A phenylalanine on a loop of the bacterial Immunity protein 70 was the landmark of this site, with a strand and a helix of a 69-residue minibinder gathered around it. Every structure and binding effect described here was computed, and none was measured.

The target's sequence was: MAVGFKVGFLWYQIGSGDFLHCFFSTVAVNLENNSWGSRFPLIMNQLYQGSLESENVSKALIELNTIKEELRKISPNKVIWDIDDIKKLPPWGDNISKDITDLSNYFVTSDGEDFLTLFKHALEKSQELGLPIEIESL

The binder started as: QSLRFTDFTAIYRPPGDPDSKPRLGRVTLDEDVDPDDIDIEFPFNDPDDEIDEDAFRAHIIANLRLLLR

That phenylalanine was target F9. The binder's first strand paired with the target backbone, T9 with target W11 and I11 with target F9. Binder F8, A10, I11, N63, L64 and L67 surrounded the phenylalanine, while binder R13 formed a salt bridge with target E136. A script chose the mutations, always applying them to the best design so far.

The first mutant combined I11E and L24W, and it was predicted to bind far more weakly. Binder I11 had rested against target K6, F9 and W11, and L24, on the second strand, against W11. A charge and a bulky ring may have disrupted this nonpolar cluster, but the mutant could not be placed reliably.

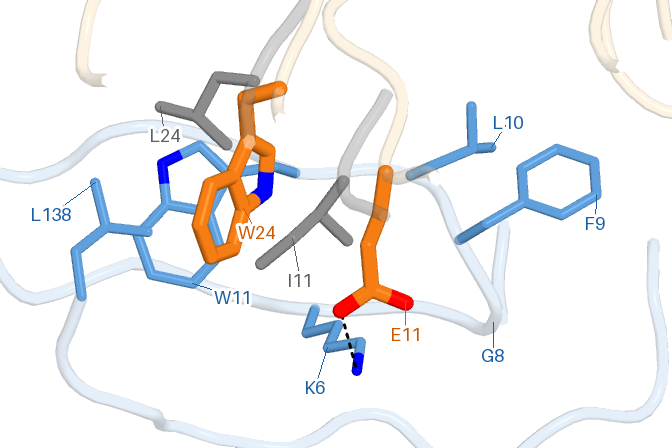
I11E and L24W are shown near target K6, F9 and W11, with old side chains gray, new ones orange and target residues blue. Each close-up shows one of several predicted models, with close polar atoms joined by dashes; some don't hold up in repeat predictions, and the text doesn't count them.

Q1R, A10Y, I11Q and N63T together greatly reduced predicted binding. Binder Q1 had made no stable contact, but the other three had all touched target F9. Crowding or added polarity there was a plausible cause, although no trustworthy complex emerged to check.

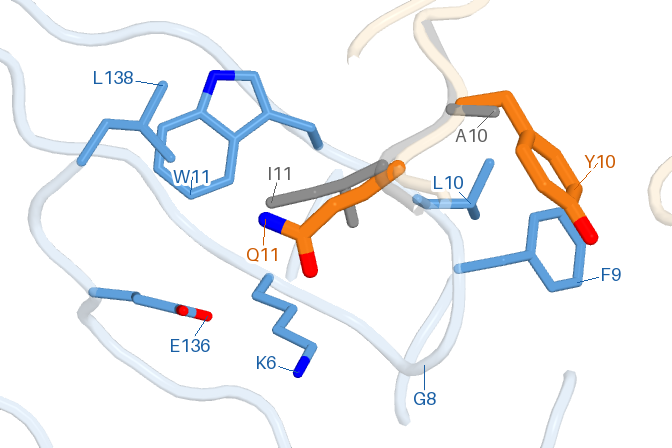
I11Q and A10Y appear beside target K6, F9 and W11.

With F8P and H59W, the design became a much poorer predicted binder. Binder F8 had covered target F9 and L10, while helix residue H59 had only grazed F9. The new arrangement was uncertain, but proline removed both an aromatic ring and a backbone amide hydrogen, which could have unsettled the strand.

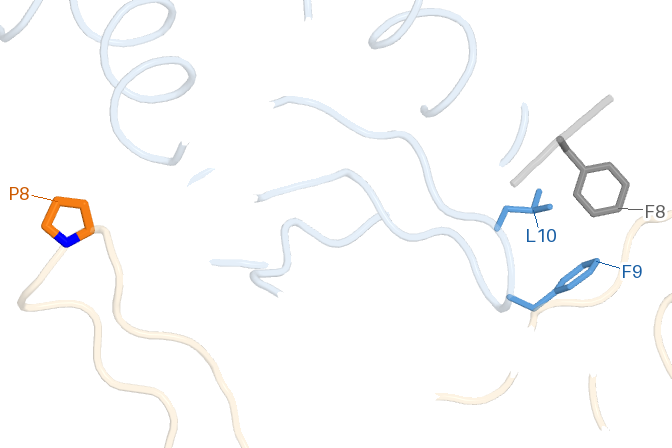
F8P is shown near target F9 and L10, with the mutant overlaid on the earlier design's pose.

Pairing Q1R with F8R was predicted to diminish binding. The terminal arginine only brushed target E128 and L129. Binder R8 still reached target L10, but lost F9 and sat near the positive K125, suggesting a cost in both packing and charge repulsion.

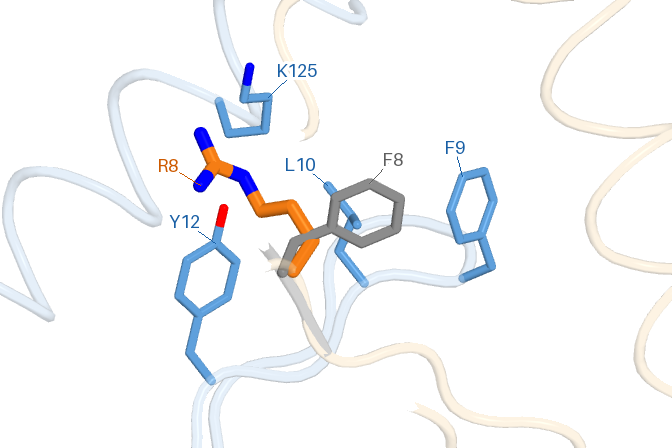
F8R is drawn with target F9, L10 and K125.

Next came I60V and N63E in the helix, and predicted binding improved. Binder position 60 still skimmed target F9, and position 63 still lay against it, so the contacts did not explain the gain. Both mutations were carried forward.

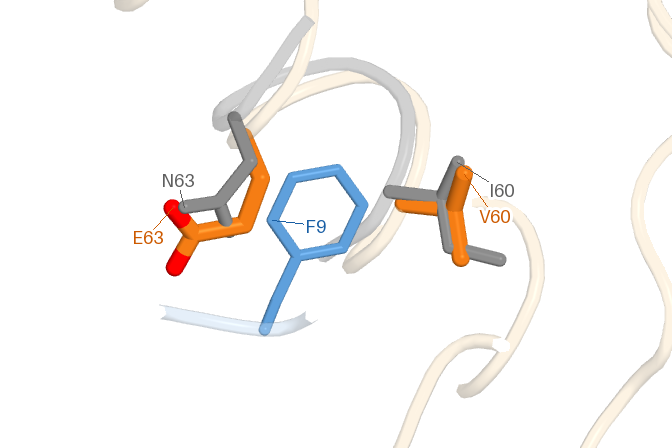
N63E and I60V are shown with target F9.

The T9V and I11E mutant was predicted to bind more weakly than this new best design. Valine preserved the strand's contacts with target W11. Binder E11 kept its backbone hydrogen bond and formed a salt bridge with target K6, but gave up packing against F9 and W11 and approached the negative E136. Those costs apparently outweighed the salt bridge.

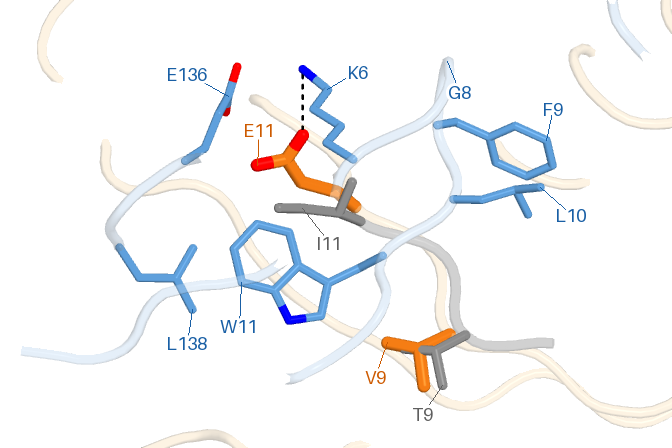
I11E and T9V appear among target K6, F9, W11 and E136.

F5W with E63Y made a poorer predicted binder. In the binder's opening loop, F5 had touched target L10 and L129, and tryptophan added K125. The tyrosine reached target G8 as well as F9. Binder V60 moved against F9, but A10 lost it, hinting that the larger rings shifted the fit.

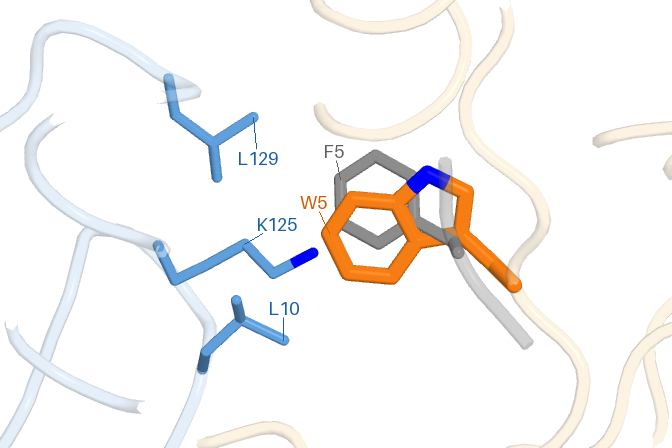
F5W is shown against target L10, K125 and L129.

Predicted binding was essentially unchanged by I11L and E63Q, and the pair was not kept. Leucine retained the backbone bond to target F9 and contact with K6 and W11, while trading packing against F9 for L138. Glutamine lay against F9 as glutamate had, so both looked like conservative swaps.

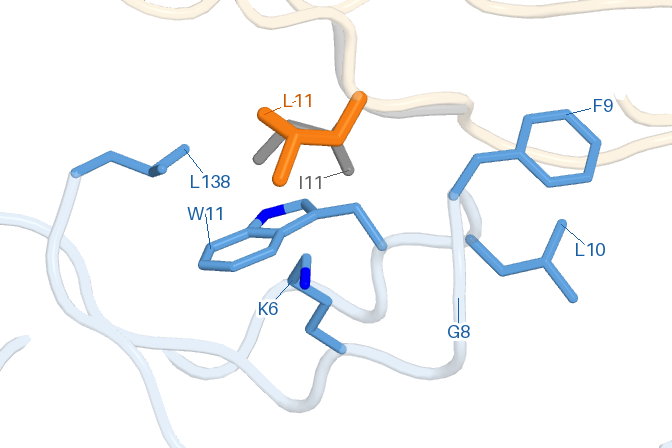
I11L is drawn beside target K6, F9, W11 and L138.

T9I and E63Q left predicted binding about level, so the best design so far stayed in place. Both positions kept their partners, target W11 and F9 respectively. Binder position 9 hydrogen-bonded through its backbone, which may be why the threonine hydroxyl seemed dispensable.

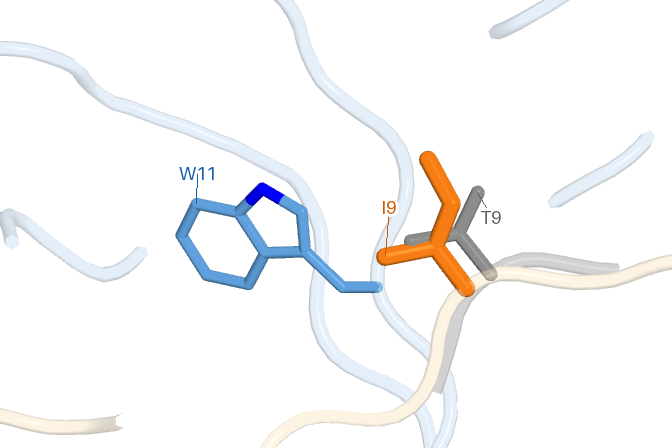
T9I appears next to target W11.

The combination of I11R and L24I was predicted to diminish binding sharply. Binder I24 kept target W11 and added L138. Binder R11 formed a salt bridge with target E136, but came close to the positive K6 and stopped packing against F9. This mirrored the glutamate result: with opposite target charges nearby, either charge at position 11 seemed to meet a repelling neighbor.

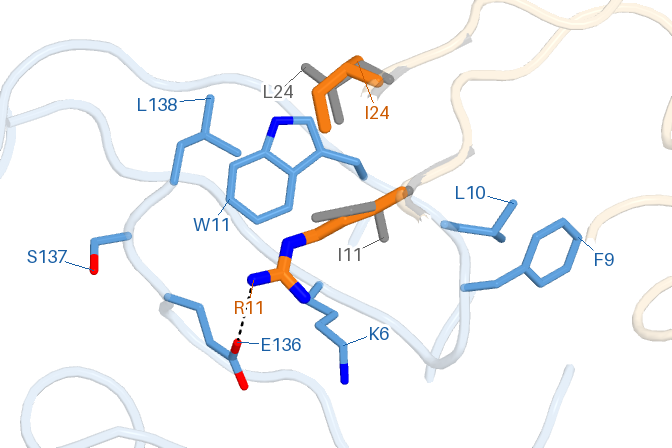
I11R and L24I are shown with target K6, W11, E136 and L138.

With L3P and H59F, the design was predicted to bind more tightly, and both were kept. Proline maintained the binder loop's contacts with target E128 and L129, perhaps stiffening it. Binder F59 settled against target F9, which histidine had scarcely reached. Aromatic packing was an appealing explanation, though neither mutation was tested alone.

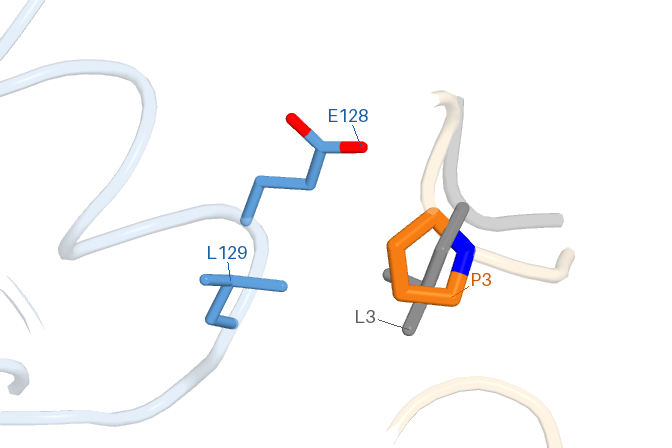
L3P is drawn beside target E128 and L129.

V60Y and E63L produced a far poorer predicted binder. Both helix positions had faced target F9, the valine only lightly. Tyrosine may have been too large for a place that had accepted valine and isoleucine, but there was no dependable structure to confirm it.

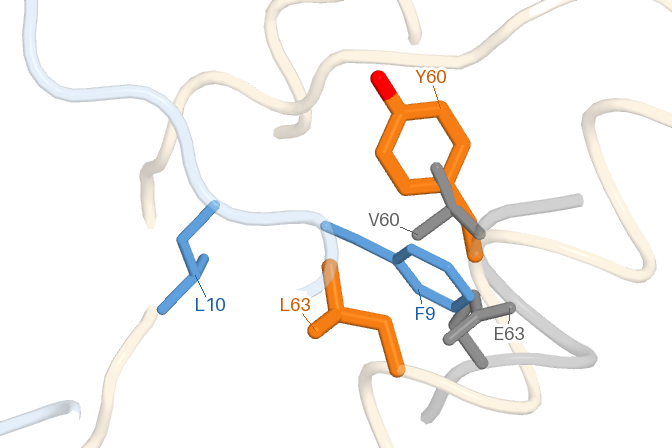
E63L and V60Y appear near target F9 and L10.

G16D, D19E, P22A and G25A were together predicted to boost binding, and all four were carried forward. Only binder position 22 had a steady target contact, with L138, and alanine loosened it. Meanwhile, binder R13 gained a hydrogen bond to the backbone of target S137. The benefit may therefore have been indirect, through the shape of the binder loop.

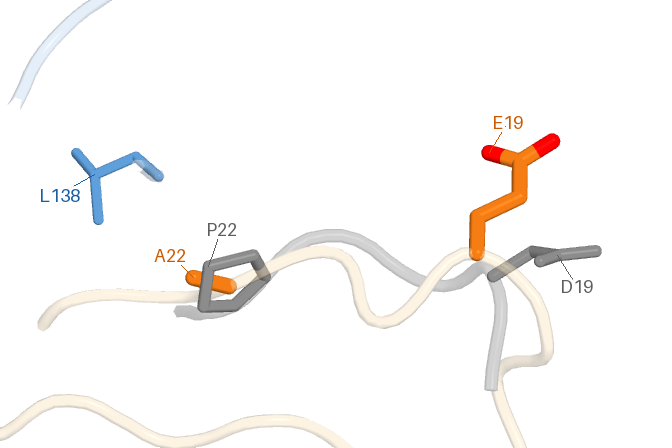
P22A and D19E are shown with target L138.

Predicted binding was reduced by F5Y and I11V. Valine kept the same target partners as isoleucine. The tyrosine, however, let go of target L10 and L129, and binder R4 lost its backbone hydrogen bond to target K125. That pointed tentatively to a hydroxyl ill suited to a nonpolar patch.

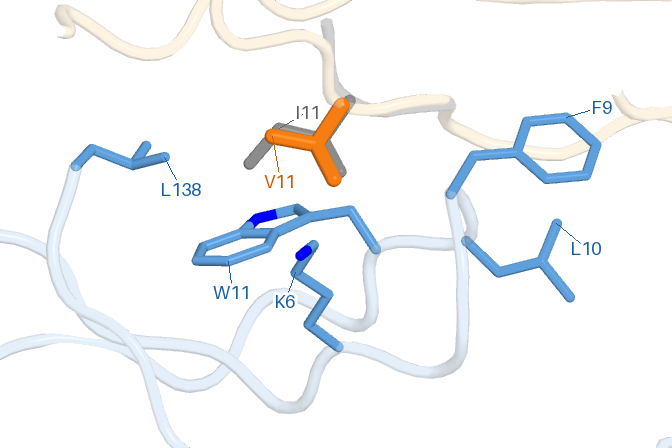
I11V is drawn among target K6, F9 and W11.

A mutant carrying P3N, L24K, E63V and L67S was predicted to bind much more weakly. Binder P3 had touched target E128 and L129, L24 had met W11 and L138, and the other two had flanked F9. Three nonpolar side chains turning polar probably hurt, although the complex was too uncertain to interpret.

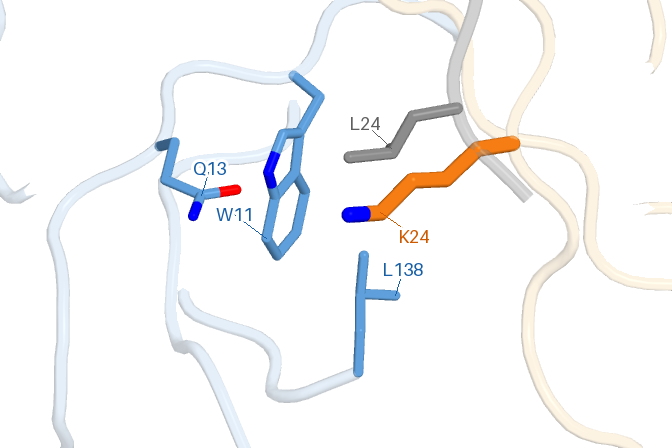
L24K appears beside target W11, Q13 and L138.

Two tryptophans, A22W and F59W, reduced predicted binding. Binder W22 reached target K6, E136 and L138 and hydrogen-bonded to E136, while W59 stayed on target F9. Yet binder A10 lost F9, and R13 lost its bond to target S137. The added bulk seemed to displace existing interactions.

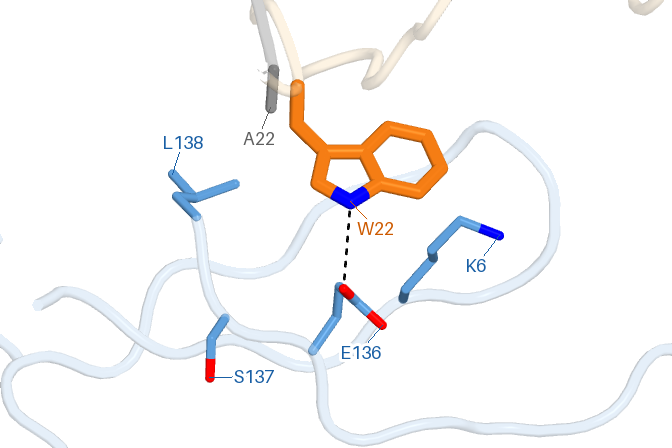
A22W is shown with target K6, E136, S137 and L138.

I11L with V33Q gave a better predicted binder, which became the best design so far. Leucine kept the backbone bond to target F9 and the packing against W11, but no longer pressed on K6 or F9. Binder loop position 33 had no lasting target contact before or after. The contacts did not account for the gain, and since I11L had appeared in a neutral pair earlier, the credit remained open.

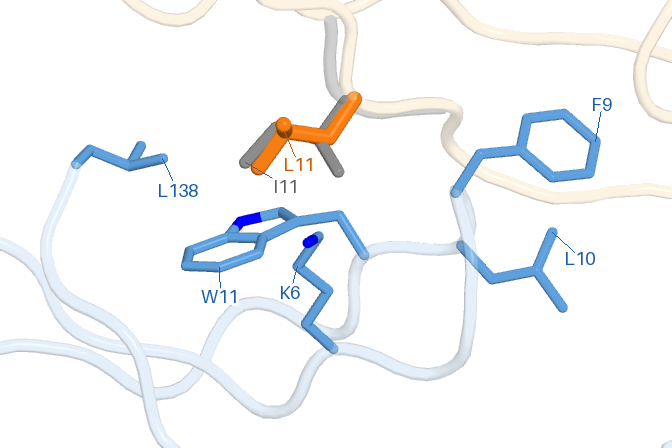
I11L is drawn near target K6, F9 and W11.

A10L and V60F were predicted to diminish binding severely. Both small binder residues had by now nestled against target F9, one from the strand and one from the helix. Enlarging them together may have filled the space that ring needed, though no reliable binding mode was found.

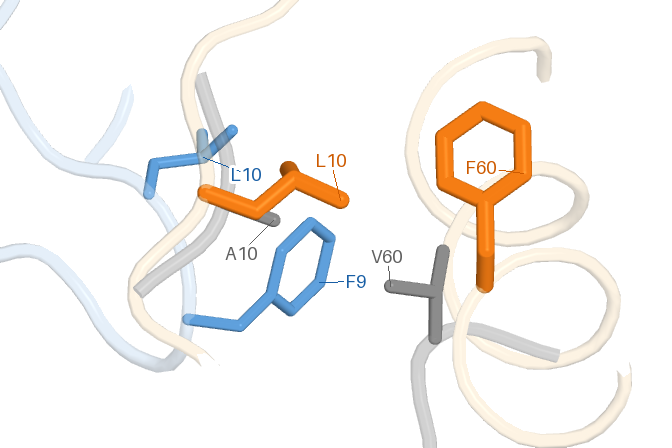
A10L and V60F appear with target F9 and L10.

With F5Q and L67P, predicted binding was greatly reduced. Binder position 5 lost target L10 and L129, and position 67 lost target F9. Binder P3 also came away from the target, and R4 lost its bond to K125. Glutamine probably released the opening loop, while proline may have distorted the end of the helix.

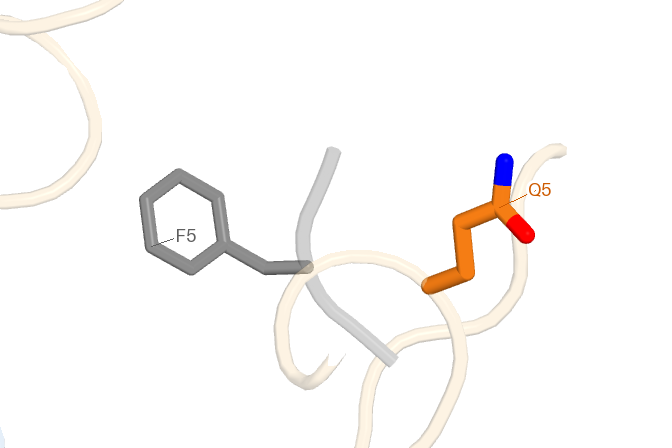
F5Q is shown with the old binder overlaid on the new pose and no target residue close enough to draw.

The best design overall was thus the one completed by I11L and V33Q, which also carried L3P, G16D, D19E, P22A, G25A, H59F, I60V and N63E. It was predicted to bind far more tightly than the starting design.

Its sequence was: QSPRFTDFTALYRPPDDPESKARLARVTLDEDQDPDDIDIEFPFNDPDDEIDEDAFRAFVIAELRLLLR

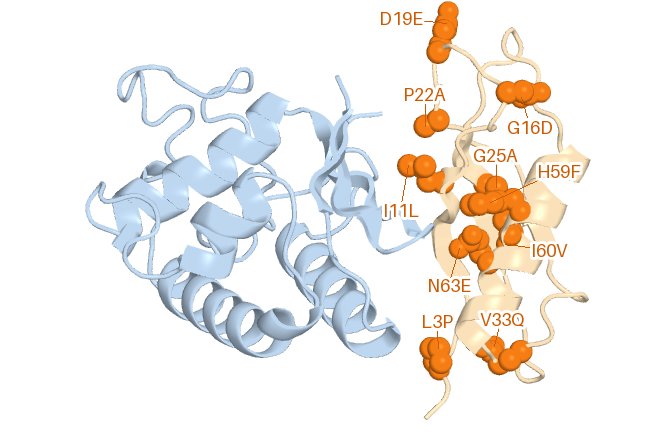
The whole final complex is shown with the target pale blue, the binder pale orange and side chains that differ from the start as orange spheres.

So what did this target want? The predictions favored a snug, mostly nonpolar cradle for target F9, built from binder F8, F59, L64 and L67, with a small residue at 10, a modest one at 60, and glutamate or glutamine at 63. They favored backbone pairing through binder positions 9 and 11, with leucine or isoleucine at 11 and leucine at 24 against target W11. On the flanks, they favored binder F5 on target L10 and L129, binder P3 on target E128 and L129, and binder R13 reaching target E136 and S137.

Because mutations came in groups, the warnings were inferences. The predictions argued against either charge at binder position 11, polar replacements for the nonpolar anchors, proline in the contacting strand or helix, and extra bulk around target F9 beyond phenylalanine at 59. A new salt bridge or a larger ring did not reliably improve predicted binding when existing packing was lost along the way.